Mutating an antibody Fv against dihydrofolate reductase

The target is a bacterial dihydrofolate reductase: MSEIKIIAAIDSKRGLAKAGKIPWNLPADRSYFRKHVEDGPVAMGWNTYVSNKYKPYGKGKNIIFTRQREKPDDVAISKDAIRFFSKLKEDIWVAGGGQVYKAALPYATHLYLTRVEGNFQCDVFFPEFEDKFKLAHKEKLKTENNTKYQFEIWERK

The starting Fv, numbered sequentially along each chain, is: VH: EVQLVESGPALVKPTQTLTLTCSFSGFSMSTRIVVASWIRQPPGKALEWLALIISSRDDQYITYSSSLKTRLTISKDTSKSQVVLTMTNMDPVDTATYYCARVRLSSSYGSFFFGLWGRGTLVTVSS VL: QPVLTQPPSASGTPGQRVTISCSGSSSNIGRNAVSWYQQVPGTAPKLLIYGNDKRPSGVPDRFSGSKSATSASLAISGLQSEDEADYYCAALADYDDIIFVFGGGTKLTVL

Computed backbone of the complex, before any changes:
Amino acid sequence: MSEIKIIAAIDSKRGLAKAGKIPWNLPADRSYFRKHVEDGPVAMGWNTYVSNKYKPYGKGKNIIFTRQREKPDDVAISKDAIRFFSKLKEDIWVAGGGQVYKAALPYATHLYLTRVEGNFQCDVFFPEFEDKFKLAHKEKLKTENNTKYQFEIWERK
Amino acid sequence: EVQLVESGPALVKPTQTLTLTCSFSGFSMSTRIVVASWIRQPPGKALEWLALIISSRDDQYITYSSSLKTRLTISKDTSKSQVVLTMTNMDPVDTATYYCARVRLSSSYGSFFFGLWGRGTLVTVSS
Amino acid sequence: QPVLTQPPSASGTPGQRVTISCSGSSSNIGRNAVSWYQQVPGTAPKLLIYGNDKRPSGVPDRFSGSKSATSASLAISGLQSEDEADYYCAALADYDDIIFVFGGGTKLTVL
């Protein structure tokens, strides 16, 4: 059974982004993300890809969900995230954004969540998940750049 | 087959603005993301990176050499299949061969590299 | 900013192995892949190595690359007269932005 692992940082209101940007600055969370996705494969939406300056994540295969006509070099394109996840036969990381998380959540086996304390007044949100997932692991609360955060791993019930 | 050809004036006077054009052939800017760069080489000297553009229809990312950024502008013209470099306030020290290059991406280590180079165009800035 | 440092020259005789070094820092080579370019005098540079050690199609296997910590190396085995050229390393200057830096170049003479 394939492991479909969502990785995301969310604020107290499950906020992901504000005006196309991540409103907190957590170098430790970026390092945590890089470490987990290093060996791939990784799937993401177009806006996530562009916000990372068109850089692929890690050393593995990168899949970009888009209906854009222009295709990047050396990454795979899929036009339909729901169809992609419904047919998937391999383990994968899912790196966002909000529409991709929504499409992946019904198929996800694990959620790697960074819980960022506070309301950052985001305009993009992670879907509700607690009725389908249980907390499996929680690290100690940490503070970086005046922002408290905690790493959690949730598993499908 | 993708090919790149630089074009522009061979001679420029000090203080003038240089405009260089890189024409892509065998490449559709309407169906592929453009990743292009300009590099120069003064006669007998090392390569010097100038600018990079990554561009799709709706989004772009541009970087410049820190020492030259106030003088440089890079842009894309999709309808003409061109990438354009403008450099203001030219000086005799800017005499160089100017290259455009197609930048390629490998997923290994997020590697960006100059996969294809144009033949270059010599720009001489008179004294 | 930080320049990639190459020896200004190198030499060898046909059949020998020559190594060209490229020294950088933790911010460039330490975090980013290295590429190498060959420039025959009077011509445009040509890609020789990308991703530290990968050869594009058409580059002979006697060219090899490696990276260790903040240094990279280009090795040419079975040196031939046509290998007489300038060689440049390049890498991104830091992890966050796509800003390139080149080495100063190494002139290889085949004796």
């Amino acid at each position: 059974m394939s492991e479909i692992k969502i990785i995301a940082a969310i604020d107290s209101k499950r906020g992901l982004a504000k005006a196309g940007k991540i409103p907190w600055n957590l170098p430790a969370d970026r390092s945590y993300f890089r470490k987990h996705v290093e060996d791939g494969p990784v799937a993401m939406g177009w806006n996530t890809y562009v916000s990372n300056k068109y850089k692929p994540y890690g050393k593995g295969k990168n899949i970009i969900f888009t209906r854009q006509r222009e295709k990047p070099d050396d990454v795979a394109i899929s036009k339909d995230a729901i169809r992609f996840f419904s047919k998937l036969k391999e383990d994968i990381w899912v790196a966002g954004g909000g529409q991709v998380y929504k499409a992946a959540l019904p198929y996800a086996t694990h959620l790697y969540l960074t819980r960022v304390e506070g309301n950052f007044q985001c305009d993009v949100f992670f879907p509700e998940f607690e009725d389908k997932f249980k907390l499996a692991h929680k690290e100690k609360l940490k503070t970086e750049n005046n922002t408290k955060y905690q790493f959690e791993i949730w598993e499908r019930k | 087959e993708v090919q790149l050809v630089e074009s522009g004036p061979a001679l420029v006077k000090p203080t003038q603005t240089l405009t260089l054009t890189c024409s892509f052939s065998g490449f559709s800017m309407s169906t592929r993301i453009v990743v292009a760069s300009w590099i120069r080489q003064p006669p007998g000297k090392a390569l010097e990176w100038l600018a990079l553009i990554i561009s799709s229809r709706d989004d772009q990312y541009i970087t410049y050499s820190s020492s030259l950024k106030t003088r440089l502008t890079i842009s894309k013209d999709t309808s003409k299949s061109q990438v354009v470099l403008t450099m203001t306030n030219m000086d005799p020290v800017d005499t160089a061969t100017y290259y455009c290059a197609r930048v390629r991406l490998s997923s290994s280590y997020g590697s960006f590299f100059f996969g294809l180079w144009g033949r270059g165009t010599l720009v001489t800035v008179s004294s | 900013q930080p320049v990639l440092t190459q020896p200004p020259s190198a030499s060898g005789t046909p059949g020998q192995r020559v190594t060209i070094s490229c020294s950088g820092s933790s911010s460039n080579i330490g975090r980013n892949a290295v590429s190498w370019y060959q420039q025959v005098p009077g011509t445009a540079p040509k890609l020789l190595i990308y991703g530290n050690d990968k050869r594009p199609s058409g580059v002979p296997d006697r060219f090899s690359g490696s990276k260790s910590a903040t240094s990279a190396s280009l090795a040419i085995s079975g040196l031939q007269s046509e290998d007489e050229a300038d060689y440049y390393c390049a890498a991104l200057a830091d992890y966050d932005d796509i800003i390139f830096v080149f080495g100063g170049g190494t002139k290889l003479t085949v004796l």

All structures and binding effects described here come from computation, not from measurement.

Q: Heavy F112, in CDR-H3, rests against target K55. True or false: the heavy F112W variant is predicted to bind less tightly than the template, the best design so far and at this point the starting Fv.

A: False; it is predicted to bind more tightly. W112 still lies against K55, and light D96 gains a backbone hydrogen bond to that lysine, while heavy R102 loses its salt bridge with target D73. The larger ring probably covers more of the lysine's hydrocarbon stem. This variant becomes the template.

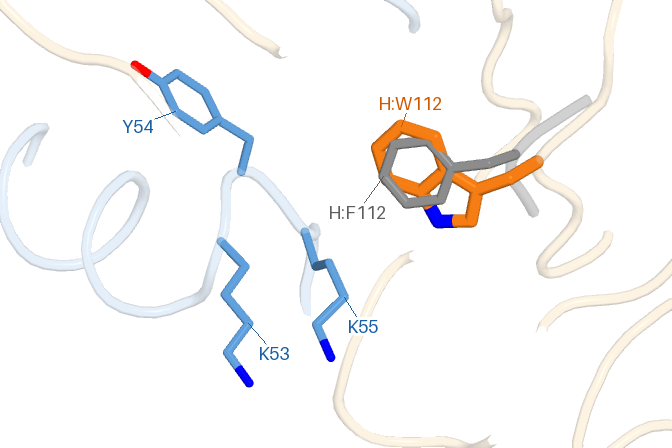
Heavy F112W is shown near target K53, Y54 and K55, with the old side chain gray, the new one orange and target residues blue. Each close-up shows one of several predicted models, with close polar atoms joined by dashes; the text goes by what most predictions agree on, which may be fewer bonds.

Q: Heavy I33, in CDR-H1, nestles among target W46, Y54, E70, K71 and P72 and forms a backbone-to-backbone hydrogen bond with K71. Identify the predicted impact of heavy I33R on binding strength.

A: Predicted binding strength decreases sharply. The variant cannot be placed reliably on the target, so its contacts are unknown. A long, charged arginine probably fits poorly in a site lined by aromatic rings and proline. The template keeps I33.

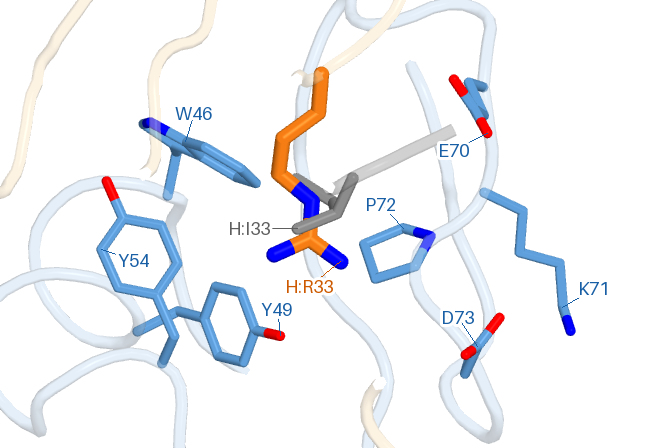
Heavy I33R is shown with target W46, Y54, E70, K71 and P72.

Q: Heavy R102, in CDR-H3, now only grazes target D73. What verdict would you give heavy R102S for predicted binding?

A: Unfavourable; predicted binding falls steeply, and no trustworthy complex emerges. So faint a contact does not explain the loss. The arginine may support the shape of CDR-H3, or supply useful positive charge near target D73. R102 stays.

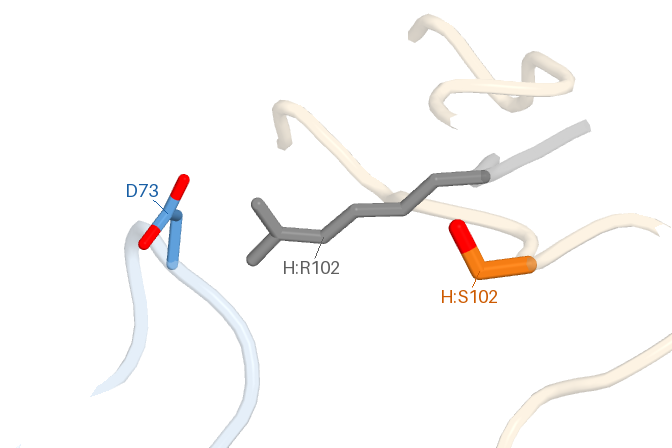
Heavy R102S is shown with target D73.

Q: Heavy I33 occupies its site by target W46, Y54 and P72. Heavy S56 touches W46 and hydrogen-bonds to Y54, heavy Y61 lies against K53 and Y54, and heavy L105 meets P56. What is your best estimate of whether heavy I33K+S56I+Y61R+L105Q strengthens, weakens or preserves binding?

A: It weakens binding greatly, by this estimate, and the binding geometry is left uncertain. I33K is a suspect because, like I33R, it puts a long cation in a largely nonpolar site, but no mutation is isolated here. None is carried forward.

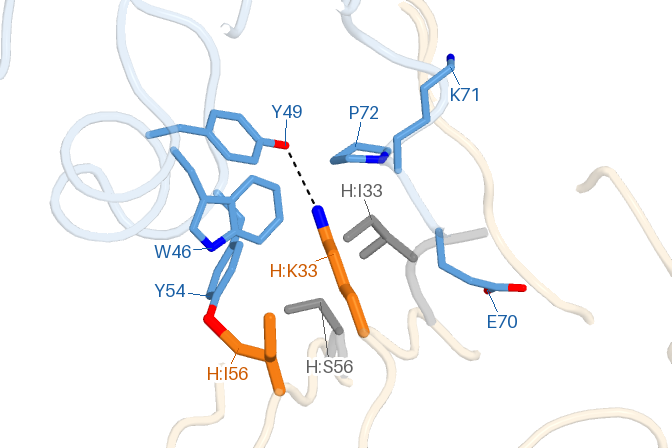
Heavy I33K and S56I are shown with target W46, Y54, E70, K71 and P72.

Q: Heavy D59, in CDR-H2, hydrogen-bonds to target W46, touches V50 and makes a backbone hydrogen bond to Y54. Relative to the template, would heavy D59S be expected to raise or lower binding?

A: Neither; it would likely leave binding about the same. Serine gives up the bond to W46 but keeps the V50 contact and the backbone bond to Y54. The carboxylate therefore seems to add little. The template retains D59.

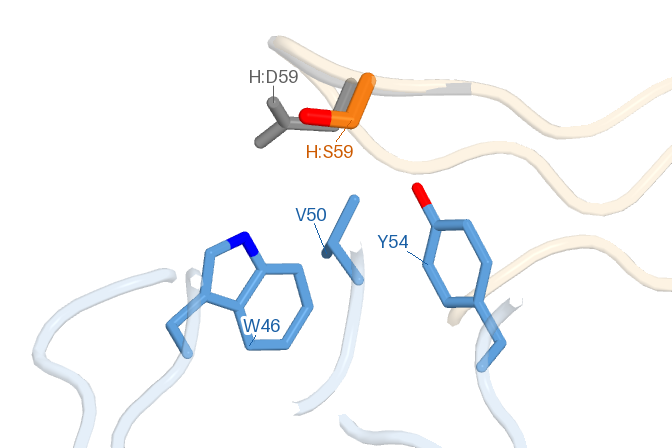
Heavy D59S is shown with target W46, V50 and Y54.

Q: Heavy S107, in CDR-H3, touches target P56 and hydrogen-bonds to D74 through both backbone and side chain. True or false: the heavy S107D variant is predicted to bind less tightly than the template.

A: True, and by a wide margin in the prediction. D107 makes no lasting contact with the target, probably because target D74 repels its negative charge. The neighbouring salt bridges rearrange: heavy R32 and R102 pair with D73, and heavy R104 moves from D73 to D74. These evidently do not compensate, and the mutation is dropped.

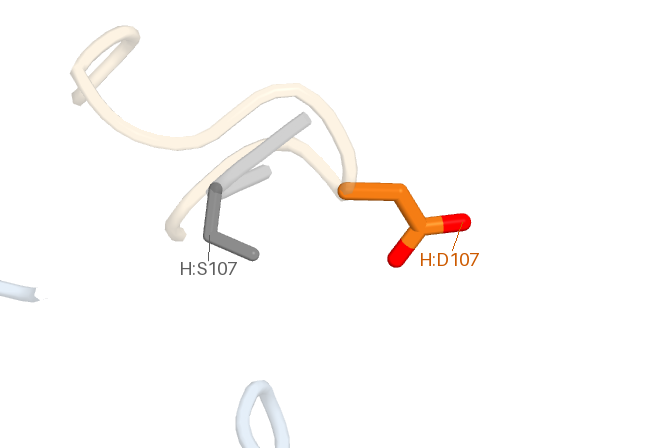
Heavy S107D is shown with the old binder laid onto the new pose and no target residue close enough to draw.

Q: Heavy I33 still contacts target W46, Y54, E70, K71 and P72. Identify the predicted impact of heavy I33V on binding strength.

A: Predicted binding strength increases. Valine no longer reaches W46 but keeps the other contacts, including the backbone bond to K71. The contacts alone do not explain the gain. Given the arginine result, a compact nonpolar side chain may simply seat the loop most comfortably. V33 enters the template.

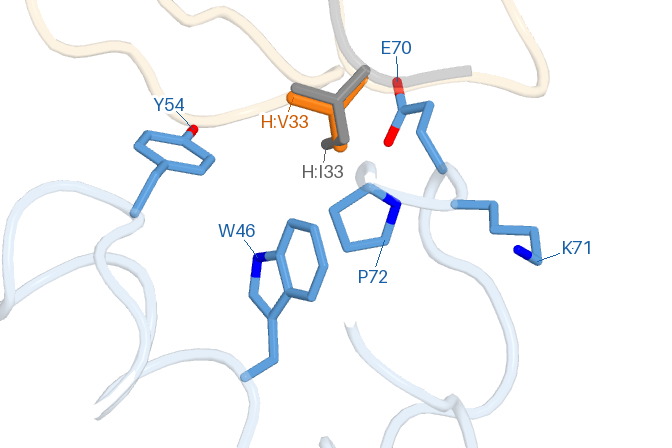
Heavy I33V is shown with target W46, Y54, E70, K71 and P72.

Q: Heavy R32 forms a salt bridge with target D73, heavy L105 touches P56, heavy S106 brushes D74, and heavy S107 touches P56 and hydrogen-bonds to D74. What verdict would you give heavy R32N+L105Q+S106R+S107Q for predicted binding?

A: Favourable; predicted binding goes up. N32 only skims target E70 and K71, but R106 now forms a salt bridge with D73 and leans on D74. Q105 keeps the P56 contact and adds a backbone hydrogen bond to D73. Q107 lies against P56 and D74, keeps the backbone bond to D74 and hydrogen-bonds to the backbone of G60. A cation and neutral amides plausibly suit this acidic loop, although no single mutation can take the credit. All four join the template.

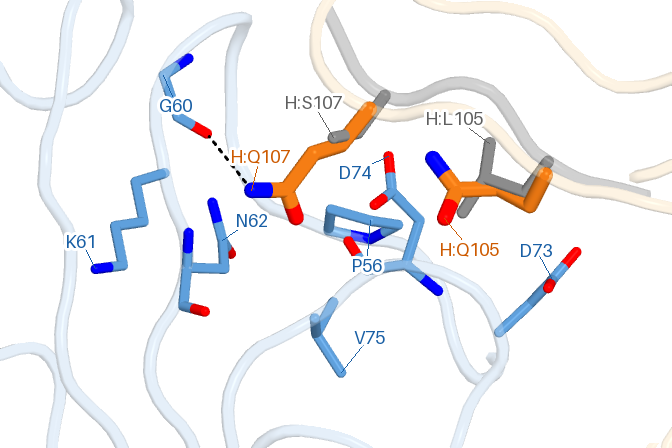
Heavy S107Q and L105Q are shown with target P56, G60, D73 and D74.

Q: Heavy S111, in CDR-H3, has no consistent contact with the target. Would you estimate that heavy S111G strengthens, weakens or preserves binding?

A: It preserves binding, by this estimate. Glycine makes no contact either. Heavy Q107 trades its bond to the target G60 backbone for bonds to N62 and the D74 backbone, apparently an even exchange. The template is unchanged.

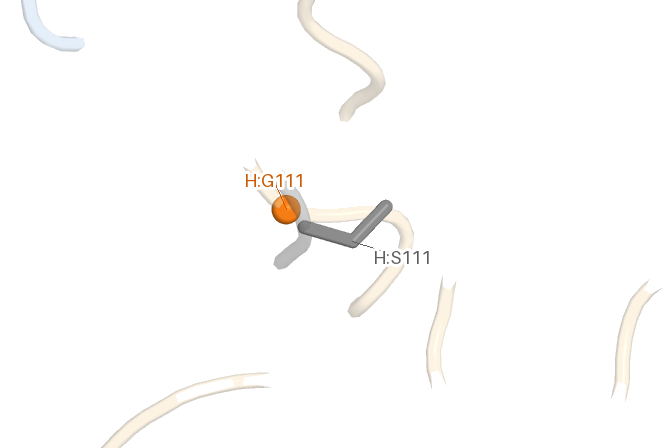
Heavy S111G is shown with no target residue near enough to draw.

Q: Heavy Y61, in CDR-H2, lies against target K53 and Y54. Relative to the template, would heavy Y61F be expected to raise or lower binding?

A: Neither; binding would likely stay level. Phenylalanine keeps both contacts, suggesting that the hydroxyl is dispensable. Among other small shifts, heavy S56 meets target E70 and light Y95 moves its ring contact from R34 to K55. Y61 stays.

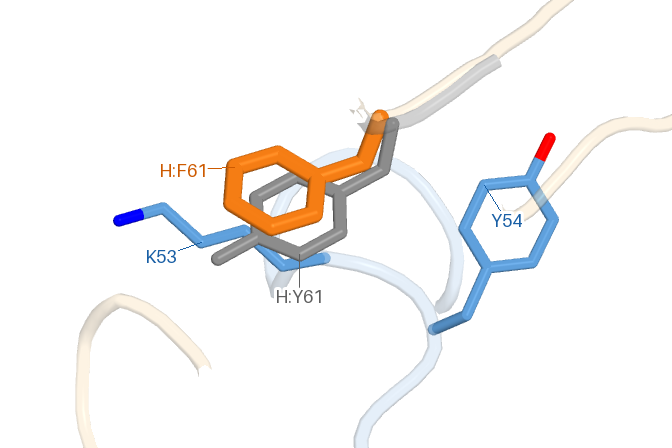
Heavy Y61F is shown with target K53 and Y54.

Q: Heavy N32 skims target E70 and K71, heavy D59 touches V50 and has a backbone bond to Y54, heavy G110 makes no stable contact, and light D97 forms a salt bridge with K53. True or false: heavy N32R+D59N+G110H with light D97N is predicted to bind less tightly than the template.

A: False; predicted binding is roughly equal. R32 remains peripheral, N59 keeps the old contacts and hydrogen-bonds to target W46, and H110 reaches K59. Light N97 holds K53 by a hydrogen bond instead of a salt bridge, and heavy Q105 loses touch with P56. Small gains and losses may cancel. The variant is set aside.

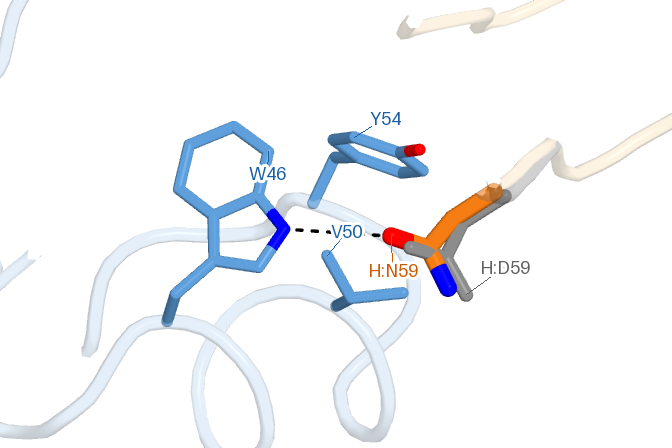
Heavy D59N is shown with target W46, V50 and Y54.

Q: Heavy M29 grazes target E70, heavy Y61 contacts K53 and Y54, heavy S108 brushes K59 and D74, and light D96 makes backbone hydrogen bonds to K53 and K55. Identify the predicted impact of heavy M29L+Y61W+S108G with light D96G.

A: Predicted binding strength decreases greatly. L29 is out of contact, W61 keeps target K53 but loses Y54, G108 only skims G58 and K59, and light G96 loses the bond to K55. Tryptophan may be too bulky where tyrosine and phenylalanine fit, and the glycines may loosen their loops, but these causes cannot be separated. The template stands.

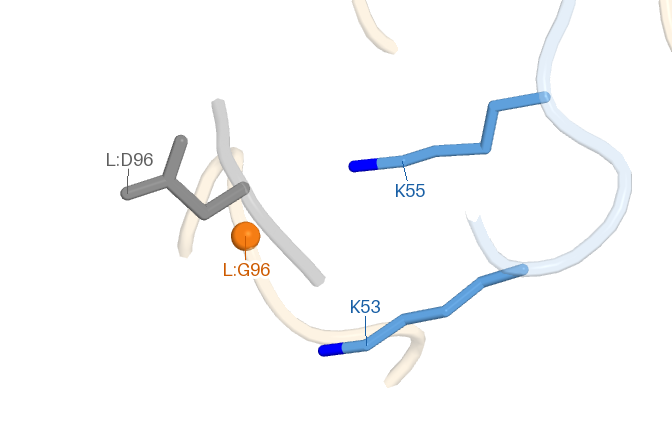
Light D96G is shown with target K53 and K55.

Q: Heavy Y109, in CDR-H3, makes no persistent contact with the target in this template. What verdict would you give heavy Y109G for predicted binding?

A: Neutral; predicted binding is flat. Glycine also stays clear of the target, while heavy S56 picks up target E70 and heavy R57 moves away from the like charge of R69. The ring probably contributes little here. Y109 remains in the template.

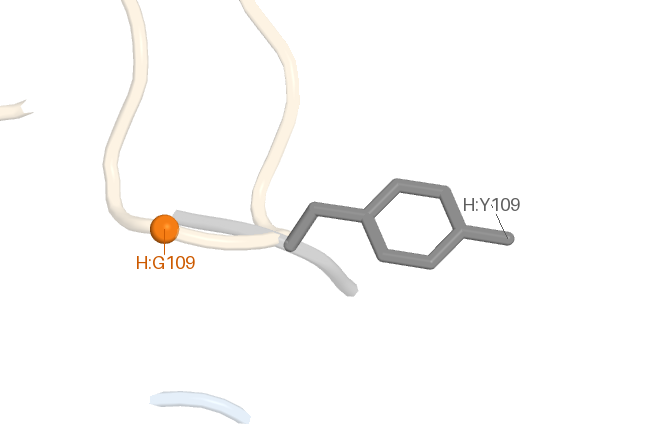
Heavy Y109G is shown with no target residue within drawing range.

Q: Heavy V35, D58 and S111 and light R31 all lack regular contact with the target. What is your best estimate of whether heavy V35A+D58R+S111G with light R31Y strengthens, weakens or preserves binding?

A: It strengthens binding, by this estimate. None of the new residues holds a target contact, so the effect appears indirect. Heavy Q105 gains a hydrogen bond to the target D73 backbone, Q107 switches from the G60 backbone to that of N62, and light D96 loses its bond to K53. Heavy S56 meets E70 and R57 leaves R69, but both also happen in variants with no predicted gain. S111G alone is neutral, and the cause remains unclear. All four mutations enter the template.

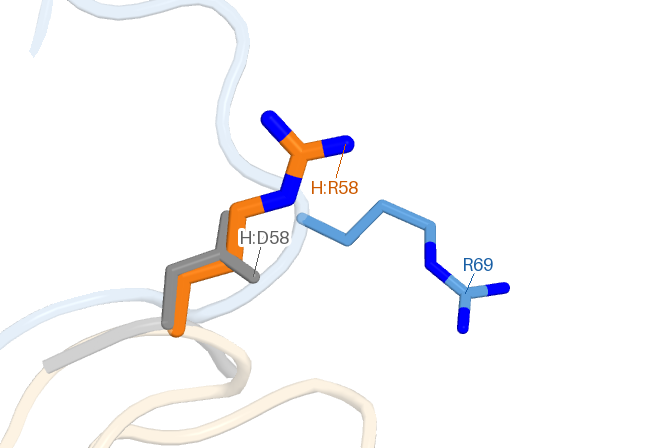
Heavy D58R is shown with target R69.

Q: Heavy S108, in CDR-H3, lightly brushes target K59. Relative to the template, would heavy S108A be expected to raise or lower binding?

A: Neither; binding would likely be about unchanged. A108 forms a backbone-to-backbone hydrogen bond with K59, which seems to add little at this edge of the interface. The template keeps S108.

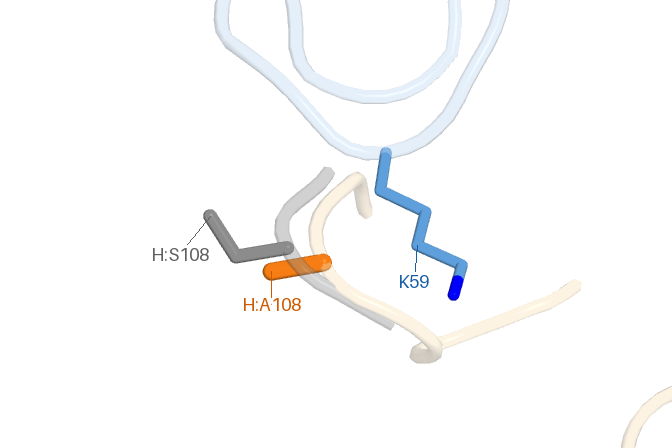
Heavy S108A is shown with target K59.

The best design overall carries heavy R32N+I33V+V35A+D58R+L105Q+S106R+S107Q+S111G+F112W and light R31Y. It is predicted to bind far better than the starting Fv, and its interface is modelled with confidence.

Its sequence is: VH: EVQLVESGPALVKPTQTLTLTCSFSGFSMSTNVVAASWIRQPPGKALEWLALIISSRRDQYITYSSSLKTRLTISKDTSKSQVVLTMTNMDPVDTATYYCARVRQRQSYGGWFFGLWGRGTLVTVSS VL: QPVLTQPPSASGTPGQRVTISCSGSSSNIGYNAVSWYQQVPGTAPKLLIYGNDKRPSGVPDRFSGSKSATSASLAISGLQSEDEADYYCAALADYDDIIFVFGGGTKLTVL

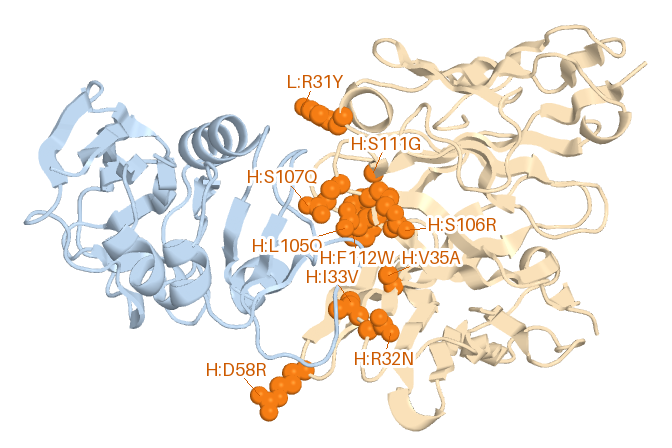
The final complex is shown with the target pale blue, the binder pale orange and side chains that differ from the start as orange spheres.

The predictions favour a compact nonpolar residue, valine over isoleucine, at heavy 33, against target Y54 and E70 to P72. They favour tryptophan at heavy 112, against target Y54 and K55, and accept tyrosine or phenylalanine at heavy 61, against K53 and Y54. Around target P56, D73 and D74 they favour cations and neutral amides, with heavy R104 alongside the jointly introduced Q105, R106 and Q107, and with heavy R102 kept despite its slight contact. Light Y95 to I98 complete the modelled interface at target R34, K53 and K55. Heavy 59, 108, 109 and 111 tolerate the small residues tried singly.

The predictions argue against a long cation at heavy 33, an acid at heavy 107 and serine at heavy 102. Tryptophan at heavy 61 and glycine at heavy 108 or light 96 also call for caution, though they are tested only together.